# Designing a minibinder against a carboxypeptidase-like regulatory domain

The target is a carboxypeptidase-like regulatory domain-containing protein from the Patescibacteria group.

Target sequence: MNPDFNLRKQLEIYFFISIAIVAISYGSWRAYPLIRGPSITVFSPKDGDIVSSSTFQIFGRVSHVKNISVQGRPIPIDTDGNFSEILVSFSPYTIITLTATDFYDKTITKTLRVTPKK

Starting minibinder: SLKKKKKELKKKIKKVQKKIVKIIKKIKKKKGLNPDDAEAYVFGPNPFSPEAMDYYNEVYEAAADDPEDQQQLNMLLNDLLYLQLRLEAAEAQ

Predicted complex (target, then binder):
Amino acid sequence: MNPDFNLRKQLEIYFFISIAIVAISYGSWRAYPLIRGPSITVFSPKDGDIVSSSTFQIFGRVSHVKNISVQGRPIPIDTDGNFSEILVSFSPYTIITLTATDFYDKTITKTLRVTPKK
Amino acid sequence: SLKKKKKELKKKIKKVQKKIVKIIKKIKKKKGLNPDDAEAYVFGPNPFSPEAMDYYNEVYEAAADDPEDQQQLNMLLNDLLYLQLRLEAAEAQ
Repeated sequence: MNPDFNLRKQLEIYFFISIAIVAISYGSWRAYPLIRGPSITVFSPKDGDIVSSSTFQIFGRVSHVKNISVQGRPIPIDTDGNFSEILVSFSPYTIITLTATDFYDKTITKTLRVTPKK
Repeated sequence: SLKKKKKELKKKIKKVQKKIVKIIKKIKKKKGLNPDDAEAYVFGPNPFSPEAMDYYNEVYEAAADDPEDQQQLNMLLNDLLYLQLRLEAAEAQ
């Protein structure tokens, strides 16, 4: 067995492993902001919930969001990303549409269905 | 000033109320229903009373085949509710 042949293969393997590590590290670093895109979390009401009356409160939190609107109207976000609003519900159900815009001007939409308690 | 803010809110409320009456009348006319009762509920002393909300629900259900009209009614009523809550907050100061 030629020892120079085995050493050369080992060095080639380590070289390609190093390139793979650098590529994975660079790719992960560049992809990280895209993976952590904007989010809307609604704490109350949950999808399909029965709300107590024809008016009800929605509250939740956003992450990586510049602006949020509910039912087409812009609403304020506090410094922690929390939002709260009072809305009207209708029978037999109401679709609540939340639209958020991130800092790259991309939008996401979240929808919930609520039913007023009779 | 607080007085000017209250006056501007009342003006915005009146504008939204006119738009709500307009969309309710549009929906009711499309369905052959009597549109003339809309002002009594929308410009009434409490536009979010249980009676008024029952009225809006009837209009909303009548527009079931026209989701754009349903959405416009929903949006305008939420605008009115928001403006009334702001006015109440300003009057409490």

All structures and binding outcomes here come from computation, and none has been measured.

## 1. Asn57Gln and Asn78Asp

On binder helix 3, Asn57 touches target Phe90 and hydrogen-bonds to the target backbone at Ser91. On helix 4, Asn78 touches target Val88 and bonds to its backbone. What do Asn57Gln and Asn78Asp do?

Predicted affinity increases greatly, and this mutant becomes the baseline. Both backbone bonds survive, Gln57 also rests against target Ser91, and Asp78 touches target Leu87 and hydrogen-bonds to target Gln71. Elsewhere, binder Tyr56 meets target Phe90, binder Met75 meets target Gln71, and binder Tyr60 bonds to the backbone of target Tyr93. A longer amide and a strongly accepting carboxylate may together seat both helices better.

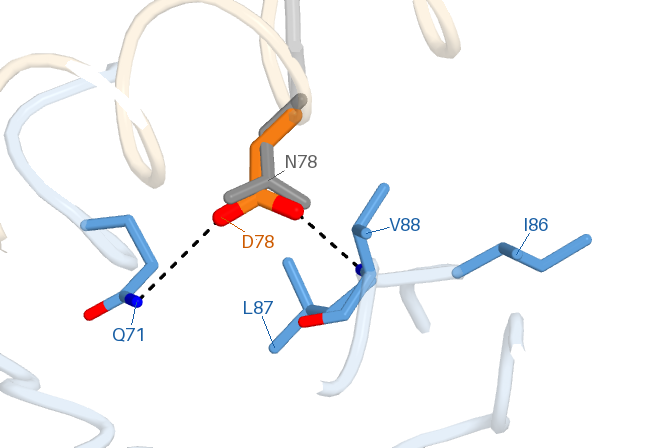
Asn78Asp, with the old side chain gray, the new one orange, and target Gln71, Leu87 and Val88 blue. Each close-up shows one of several predicted models, with close polar atoms joined by dashes; the text counts only contacts that most of the models share.

## 2. Gln71Thr, Asn74Leu and Tyr82Glu

The binder's own Gln71 grazes target Gln71 and Ile95, its Asn74 touches target Phe90, and its Tyr82 lies against target Arg73. How do threonine, leucine and glutamate fare in their places?

The modelled interaction gets much weaker. Thr71 makes no lasting contact, although Leu74 adds target Thr94. Glu82 forms a salt bridge with target Arg73, but binder Asp79 loses its own, and nearby target Glu85 may repel the new charge.

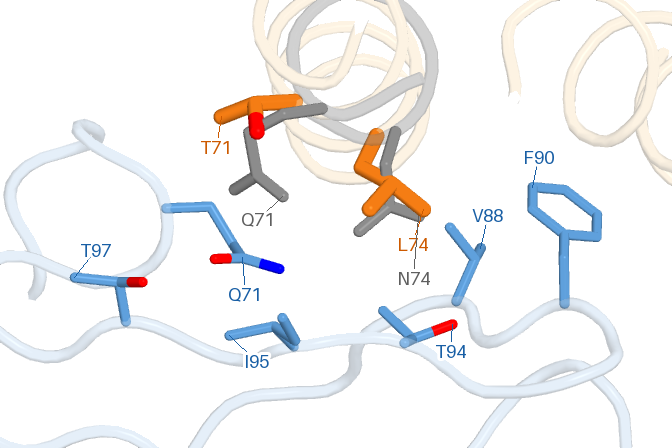
Asn74Leu and Gln71Thr near target Phe90, Thr94 and Ile95.

## 3. Asp78Ile, Asp79Thr and Tyr82Glu

Binder Asp78 bonds to target Gln71 and Val88, while binder Asp79 and Tyr82 engage target Arg73. What if all three change?

Predicted affinity decreases sharply, and no reliable binding arrangement emerges. Isoleucine's side chain cannot hydrogen-bond and threonine cannot form a salt bridge, so lost polar pairing is a plausible cause.

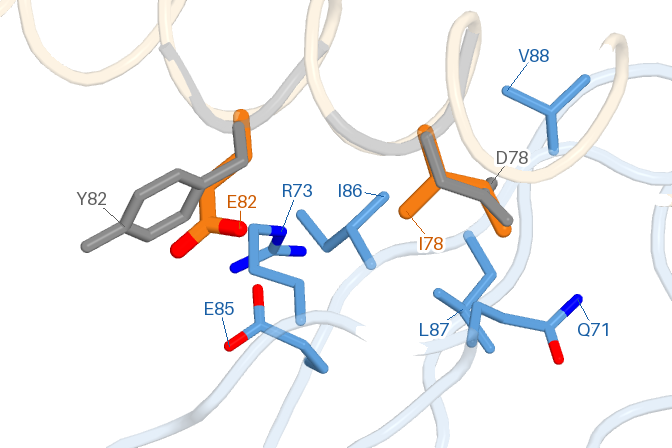
Asp78Ile and Tyr82Glu laid onto the baseline pose, near target Gln71, Arg73 and Glu85.

## 4. Asp78Arg and Tyr82Ser

Suppose arginine replaces the aspartate bonded to target Gln71, and serine replaces the ring against target Arg73. What follows?

The pair is predicted to be strongly deleterious, leaving the binder's placement uncertain. Arginine may be too long, and its positive charge unwelcome near target Arg73, while serine offers little packing surface.

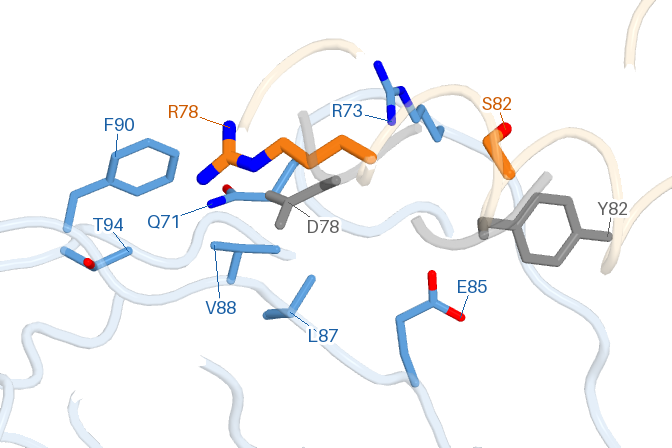
Asp78Arg and Tyr82Ser with target Gln71, Arg73 and Val88.

## 5. Tyr56His, Gln57Leu and Leu77Phe

All three original residues touch target Phe90, and Gln57 also bonds to the backbone of target Ser91. How does this patch take new neighbours?

Predicted affinity decreases steeply, with no trustworthy pose. Leucine gives up the side-chain hydrogen bond, and the new rings may fit poorly around target Phe90.

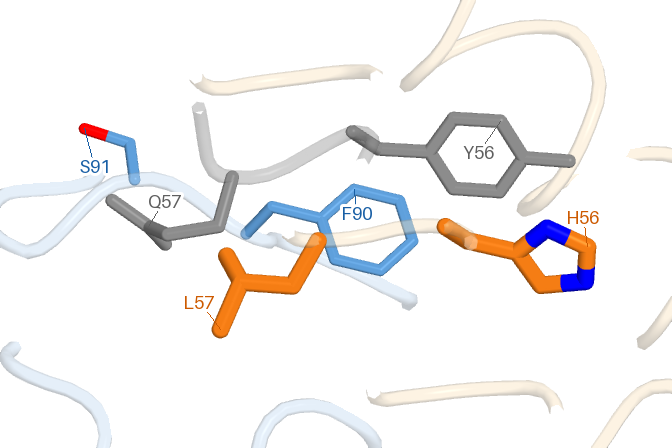
Gln57Leu and Tyr56His beside target Phe90 and Ser91.

## 6. Glu51Ala and Gln57Asn

Binder Glu51 has no regular partner, whereas Gln57 sits against target Phe90 and Ser91. What happens when the first becomes alanine and the second returns to asparagine?

The modelled interaction gets far weaker. Asn57 keeps the same contacts, including the backbone bond, so they do not explain the loss. Glutamine's reach may matter, but Glu51Ala could contribute too.

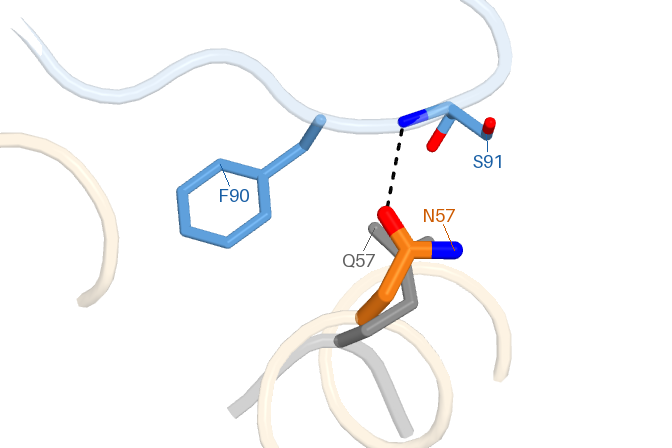
Gln57Asn beside target Phe90 and Ser91.

## 7. Gln57Leu, Tyr60Lys and Asp78Gln

The original residues bond to the target backbone at Ser91, Tyr93 and Val88, respectively. Where does exchanging them lead?

It leads to a large decrease in predicted affinity and an unresolved pose. Disturbing several backbone bonds at once probably loosens both helices.

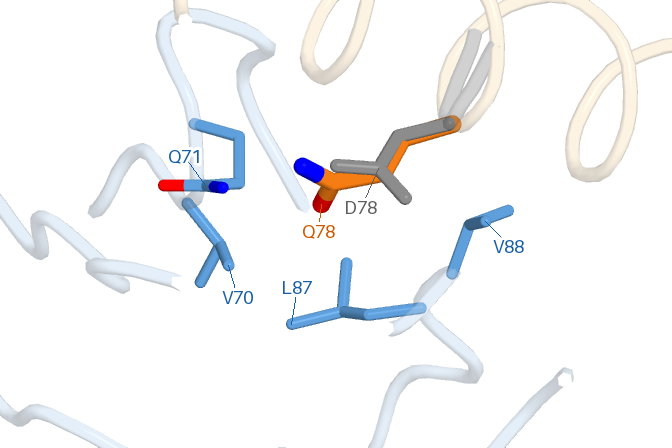
Asp78Gln laid onto the baseline pose, near target Gln71, Leu87 and Val88.

## 8. Gln57Ala, Met75Ile and Asp78Asn

Binder Gln57 contacts target Phe90 and Ser91, while binder Met75 and Asp78 share target Gln71. How do alanine, isoleucine and the starting asparagine compare?

They are predicted to be highly deleterious, with no dependable pose. This mutant removes both swaps that made the baseline, a likely reason, though branched Ile75 may add to the cost.

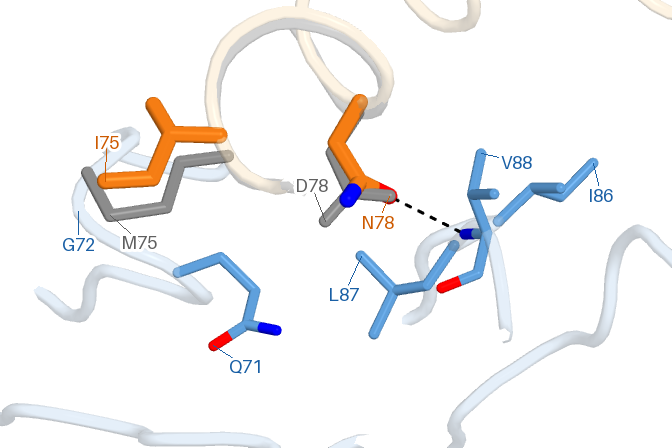
Asp78Asn and Met75Ile with target Gln71, Gly72 and Val88.

## 9. Phe48Leu, Tyr60Leu and Leu77Tyr

Phe48, in a binder loop, brushes target Val88. Binder Tyr60 and Leu77 touch target Phe90, and Tyr60 bonds to target Tyr93. What comes of redistributing the aromatic rings?

The modelled interaction gets much weaker, and its geometry is unclear. Losing both the ring and the hydroxyl of Tyr60 may be part of the reason.

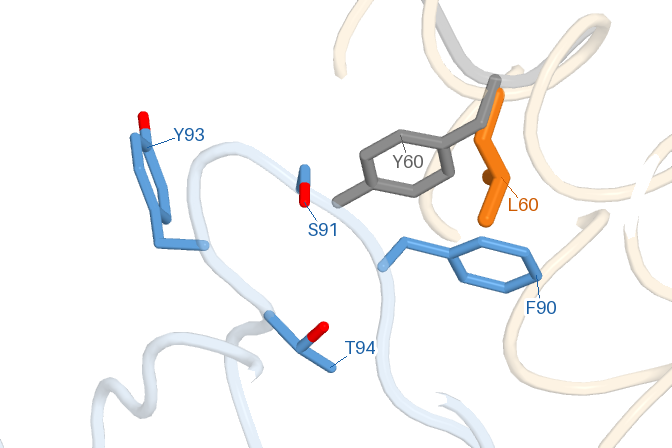
Tyr60Leu laid onto the baseline pose, near target Phe90, Ser91 and Tyr93.

## 10. Glu61Trp and Leu81Phe

Binder Glu61 only skims target Ser91, and binder Leu81 rests on target Ile86. What does aromatic bulk do here?

Predicted affinity decreases greatly, and the binder cannot be placed reliably. Either ring might crowd the interface.

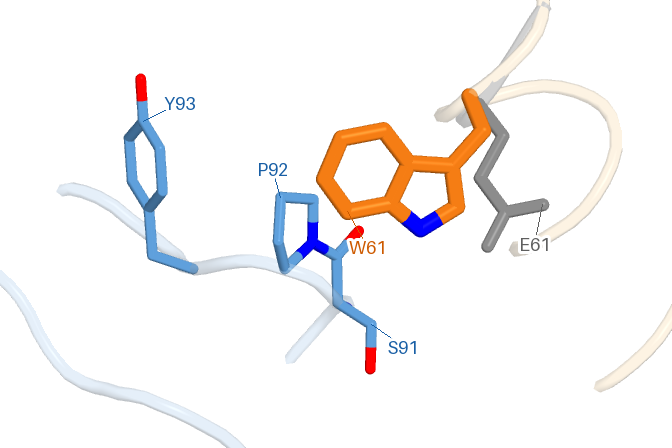
Glu61Trp laid onto the baseline pose, near target Ser91, Pro92 and Tyr93.

## 11. Met75Arg and Asp78Gln

Target Gln71 lies against binder Met75 and bonds to binder Asp78. How does it respond to arginine and glutamine?

The swaps are predicted to be strongly deleterious, and no clear pose forms. Adding a positive charge while removing a negative one may suit the neighbourhood of target Arg73 poorly.

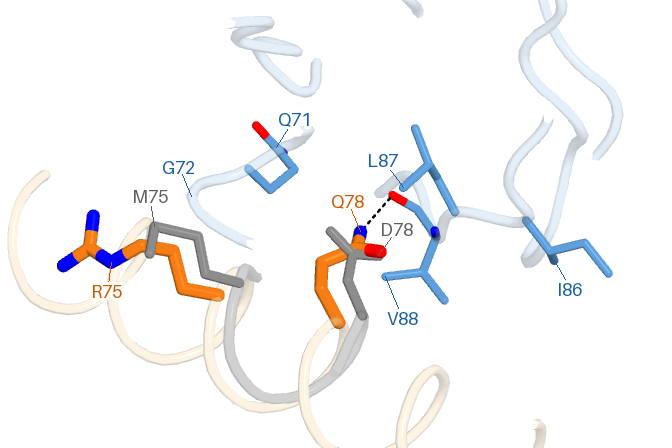
Asp78Gln and Met75Arg with target Gln71, Gly72 and Val88.

## 12. Glu61Lys, Asp78Ala and Leu81Ile

These swaps alter a faint contact with target Ser91, the bonds to target Gln71 and Val88, and packing against target Ile86. Which way does the prediction move?

Predicted affinity decreases sharply, without a settled pose. Alanine cannot supply the side-chain bonds of Asp78, making it a suspect, though not an isolated one.

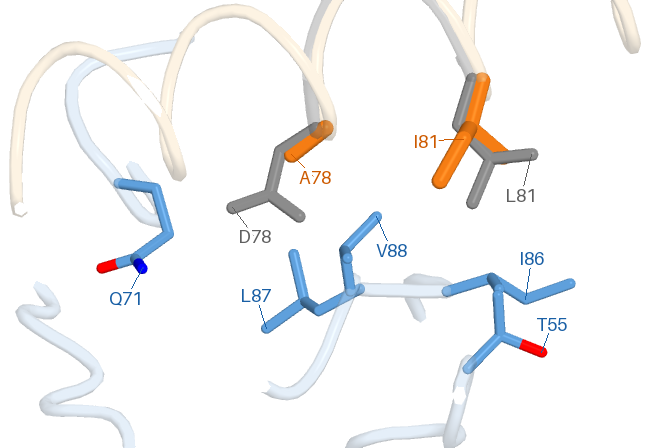
Asp78Ala and Leu81Ile laid onto the baseline pose, near target Gln71, Ile86 and Val88.

## 13. Gln57His and Tyr60Asp

Binder Gln57 and Tyr60 both cover target Phe90 and Ser91 and bond to that loop's backbone. Can histidine and aspartate take over?

The modelled interaction gets far weaker, and the pose is doubtful. Aspartate probably lacks tyrosine's reach and puts a charge beside a hydrophobic ring, while histidine is less flexible than glutamine.

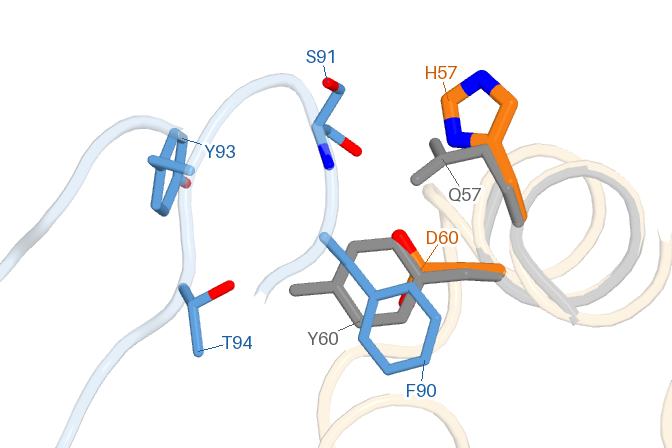
Tyr60Asp and Gln57His laid onto the baseline pose, near target Phe90, Ser91 and Tyr93.

## 14. Tyr56Phe and Leu77Tyr

Binder Tyr56 and Leu77 both lean on target Phe90. What if one sheds its hydroxyl and the other becomes tyrosine?

Predicted affinity decreases. Both still touch Phe90, Tyr77 adds target Val88, and binder Gln57 and Asn74 now bond to the Phe90 backbone. However, the bonds to target Ser91 and Tyr93 disappear, suggesting that the larger Tyr77 shifts the binder's hold on the loop.

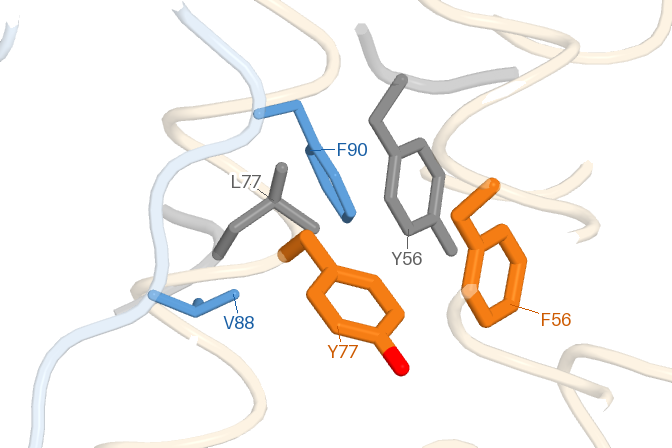
Leu77Tyr and Tyr56Phe beside target Val88 and Phe90.

## 15. Phe48Leu and Asp78Glu

Binder Phe48 grazes target Val88, and binder Asp78 bonds to that residue's backbone and to target Gln71. How do leucine and a longer acid perform?

They are predicted to be highly deleterious, with no credible pose. Charge is preserved, so length may matter at position 78, although Phe48Leu could share the blame.

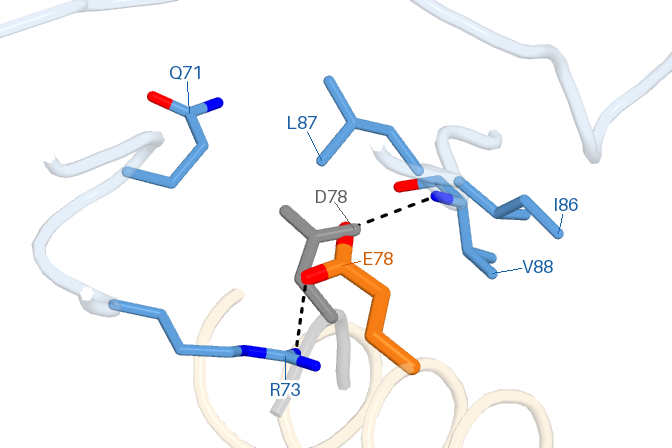
Asp78Glu with target Gln71, Arg73 and Val88.

## 16. Phe48His and Asp78Ser

Take the same two binder residues, one brushing target Val88 and the other bonded to target Val88 and Gln71. What about histidine and serine?

The modelled interaction gets weaker, though less so than in the previous mutant. His48 still brushes Val88. Ser78 keeps the backbone bond and touches target Leu87 but loses target Gln71, while binder Asn74 gains bonds to target Gln71 and Val88. A short polar side chain seems to be a partial substitute.

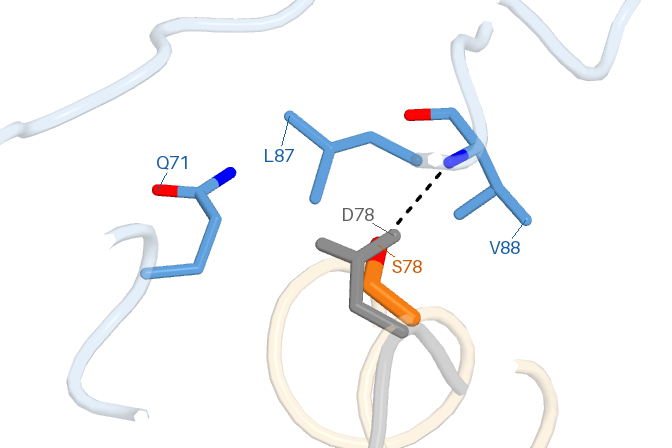
Asp78Ser beside target Gln71, Leu87 and Val88.

## 17. Met53Phe and Leu77Ile

In the baseline, binder Met53 and Leu77 both contact target Phe90. What does reshaping these hydrophobic side chains do?

Predicted affinity increases, and this mutant becomes the baseline. Phe53 lies against target Ser54 and Val88, while Ile77 touches target Val88 as well as Phe90. Fuller burial of Val88 is a likely reason, to which either swap may contribute.

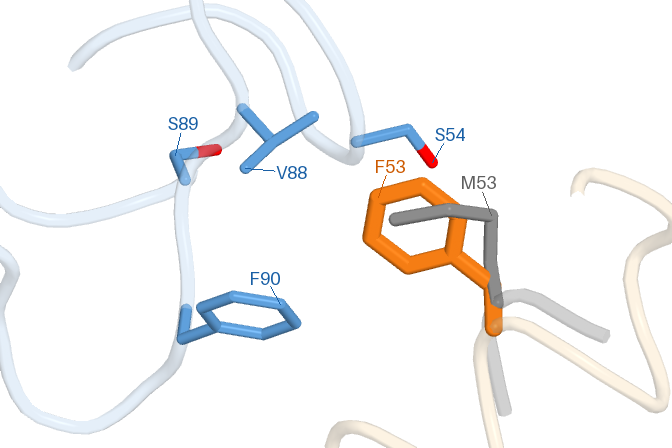
Met53Phe with target Ser54, Val88 and Phe90.

## 18. Lys12Glu, Gly44Ser and Asn46His

Lys12 sits on binder helix 1, and Gly44 and Asn46 in a binder loop, all without sustained target contact. Does changing them matter?

The swaps are predicted to be beneficial and are kept. None gains a stable contact, although binder Leu81 now reaches target Thr55. The effect may be indirect, and the contacts do not reveal its cause.

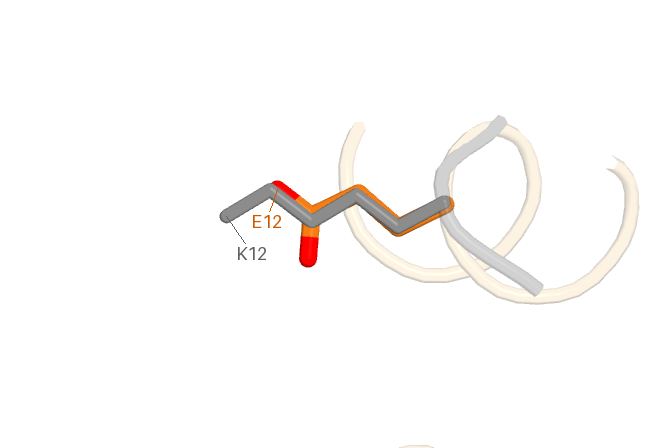
Lys12Glu, with no target residue close enough to draw.

## What the predictions favor

The best design carries Lys12Glu, Gly44Ser, Asn46His, Met53Phe, Asn57Gln, Leu77Ile and Asn78Asp, and its predicted affinity is far above that of the start.

Final sequence: SLKKKKKELKKEIKKVQKKIVKIIKKIKKKKGLNPDDAEAYVFSPHPFSPEAFDYYQEVYEAAADDPEDQQQLNMLIDDLLYLQLRLEAAEAQ

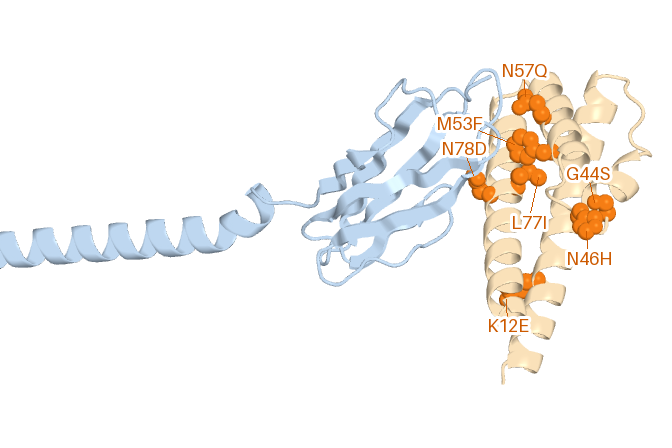
The final complex, with the target pale blue, the binder pale orange, and side chains changed from the start as orange spheres.

Because every mutant combines swaps, preferences at single positions are inferences. Around target Val88 and Phe90, the predictions favor a fitted hydrophobic surface: aromatic rings at binder positions 53, 56 and 60, and a compact isoleucine at 77. Binder Leu81 and Leu85 extend that surface over target Ile86.

They also favor polar side chains of suitable length to meet the target backbone: binder Gln57 for Ser91, Tyr60 for Tyr93, and Asp78 for Val88. Binder Asp78 and Met75 also engage target Gln71, while binder Asp79 and Tyr82 give target Arg73 a salt bridge and a ring to rest on.

The predictions argue against replacing Gln57, Tyr60 or Asp78, putting aromatic bulk at binder positions 77 or 81, adding positive charge at 75 or 78, or placing an acid at 82 beside target Glu85.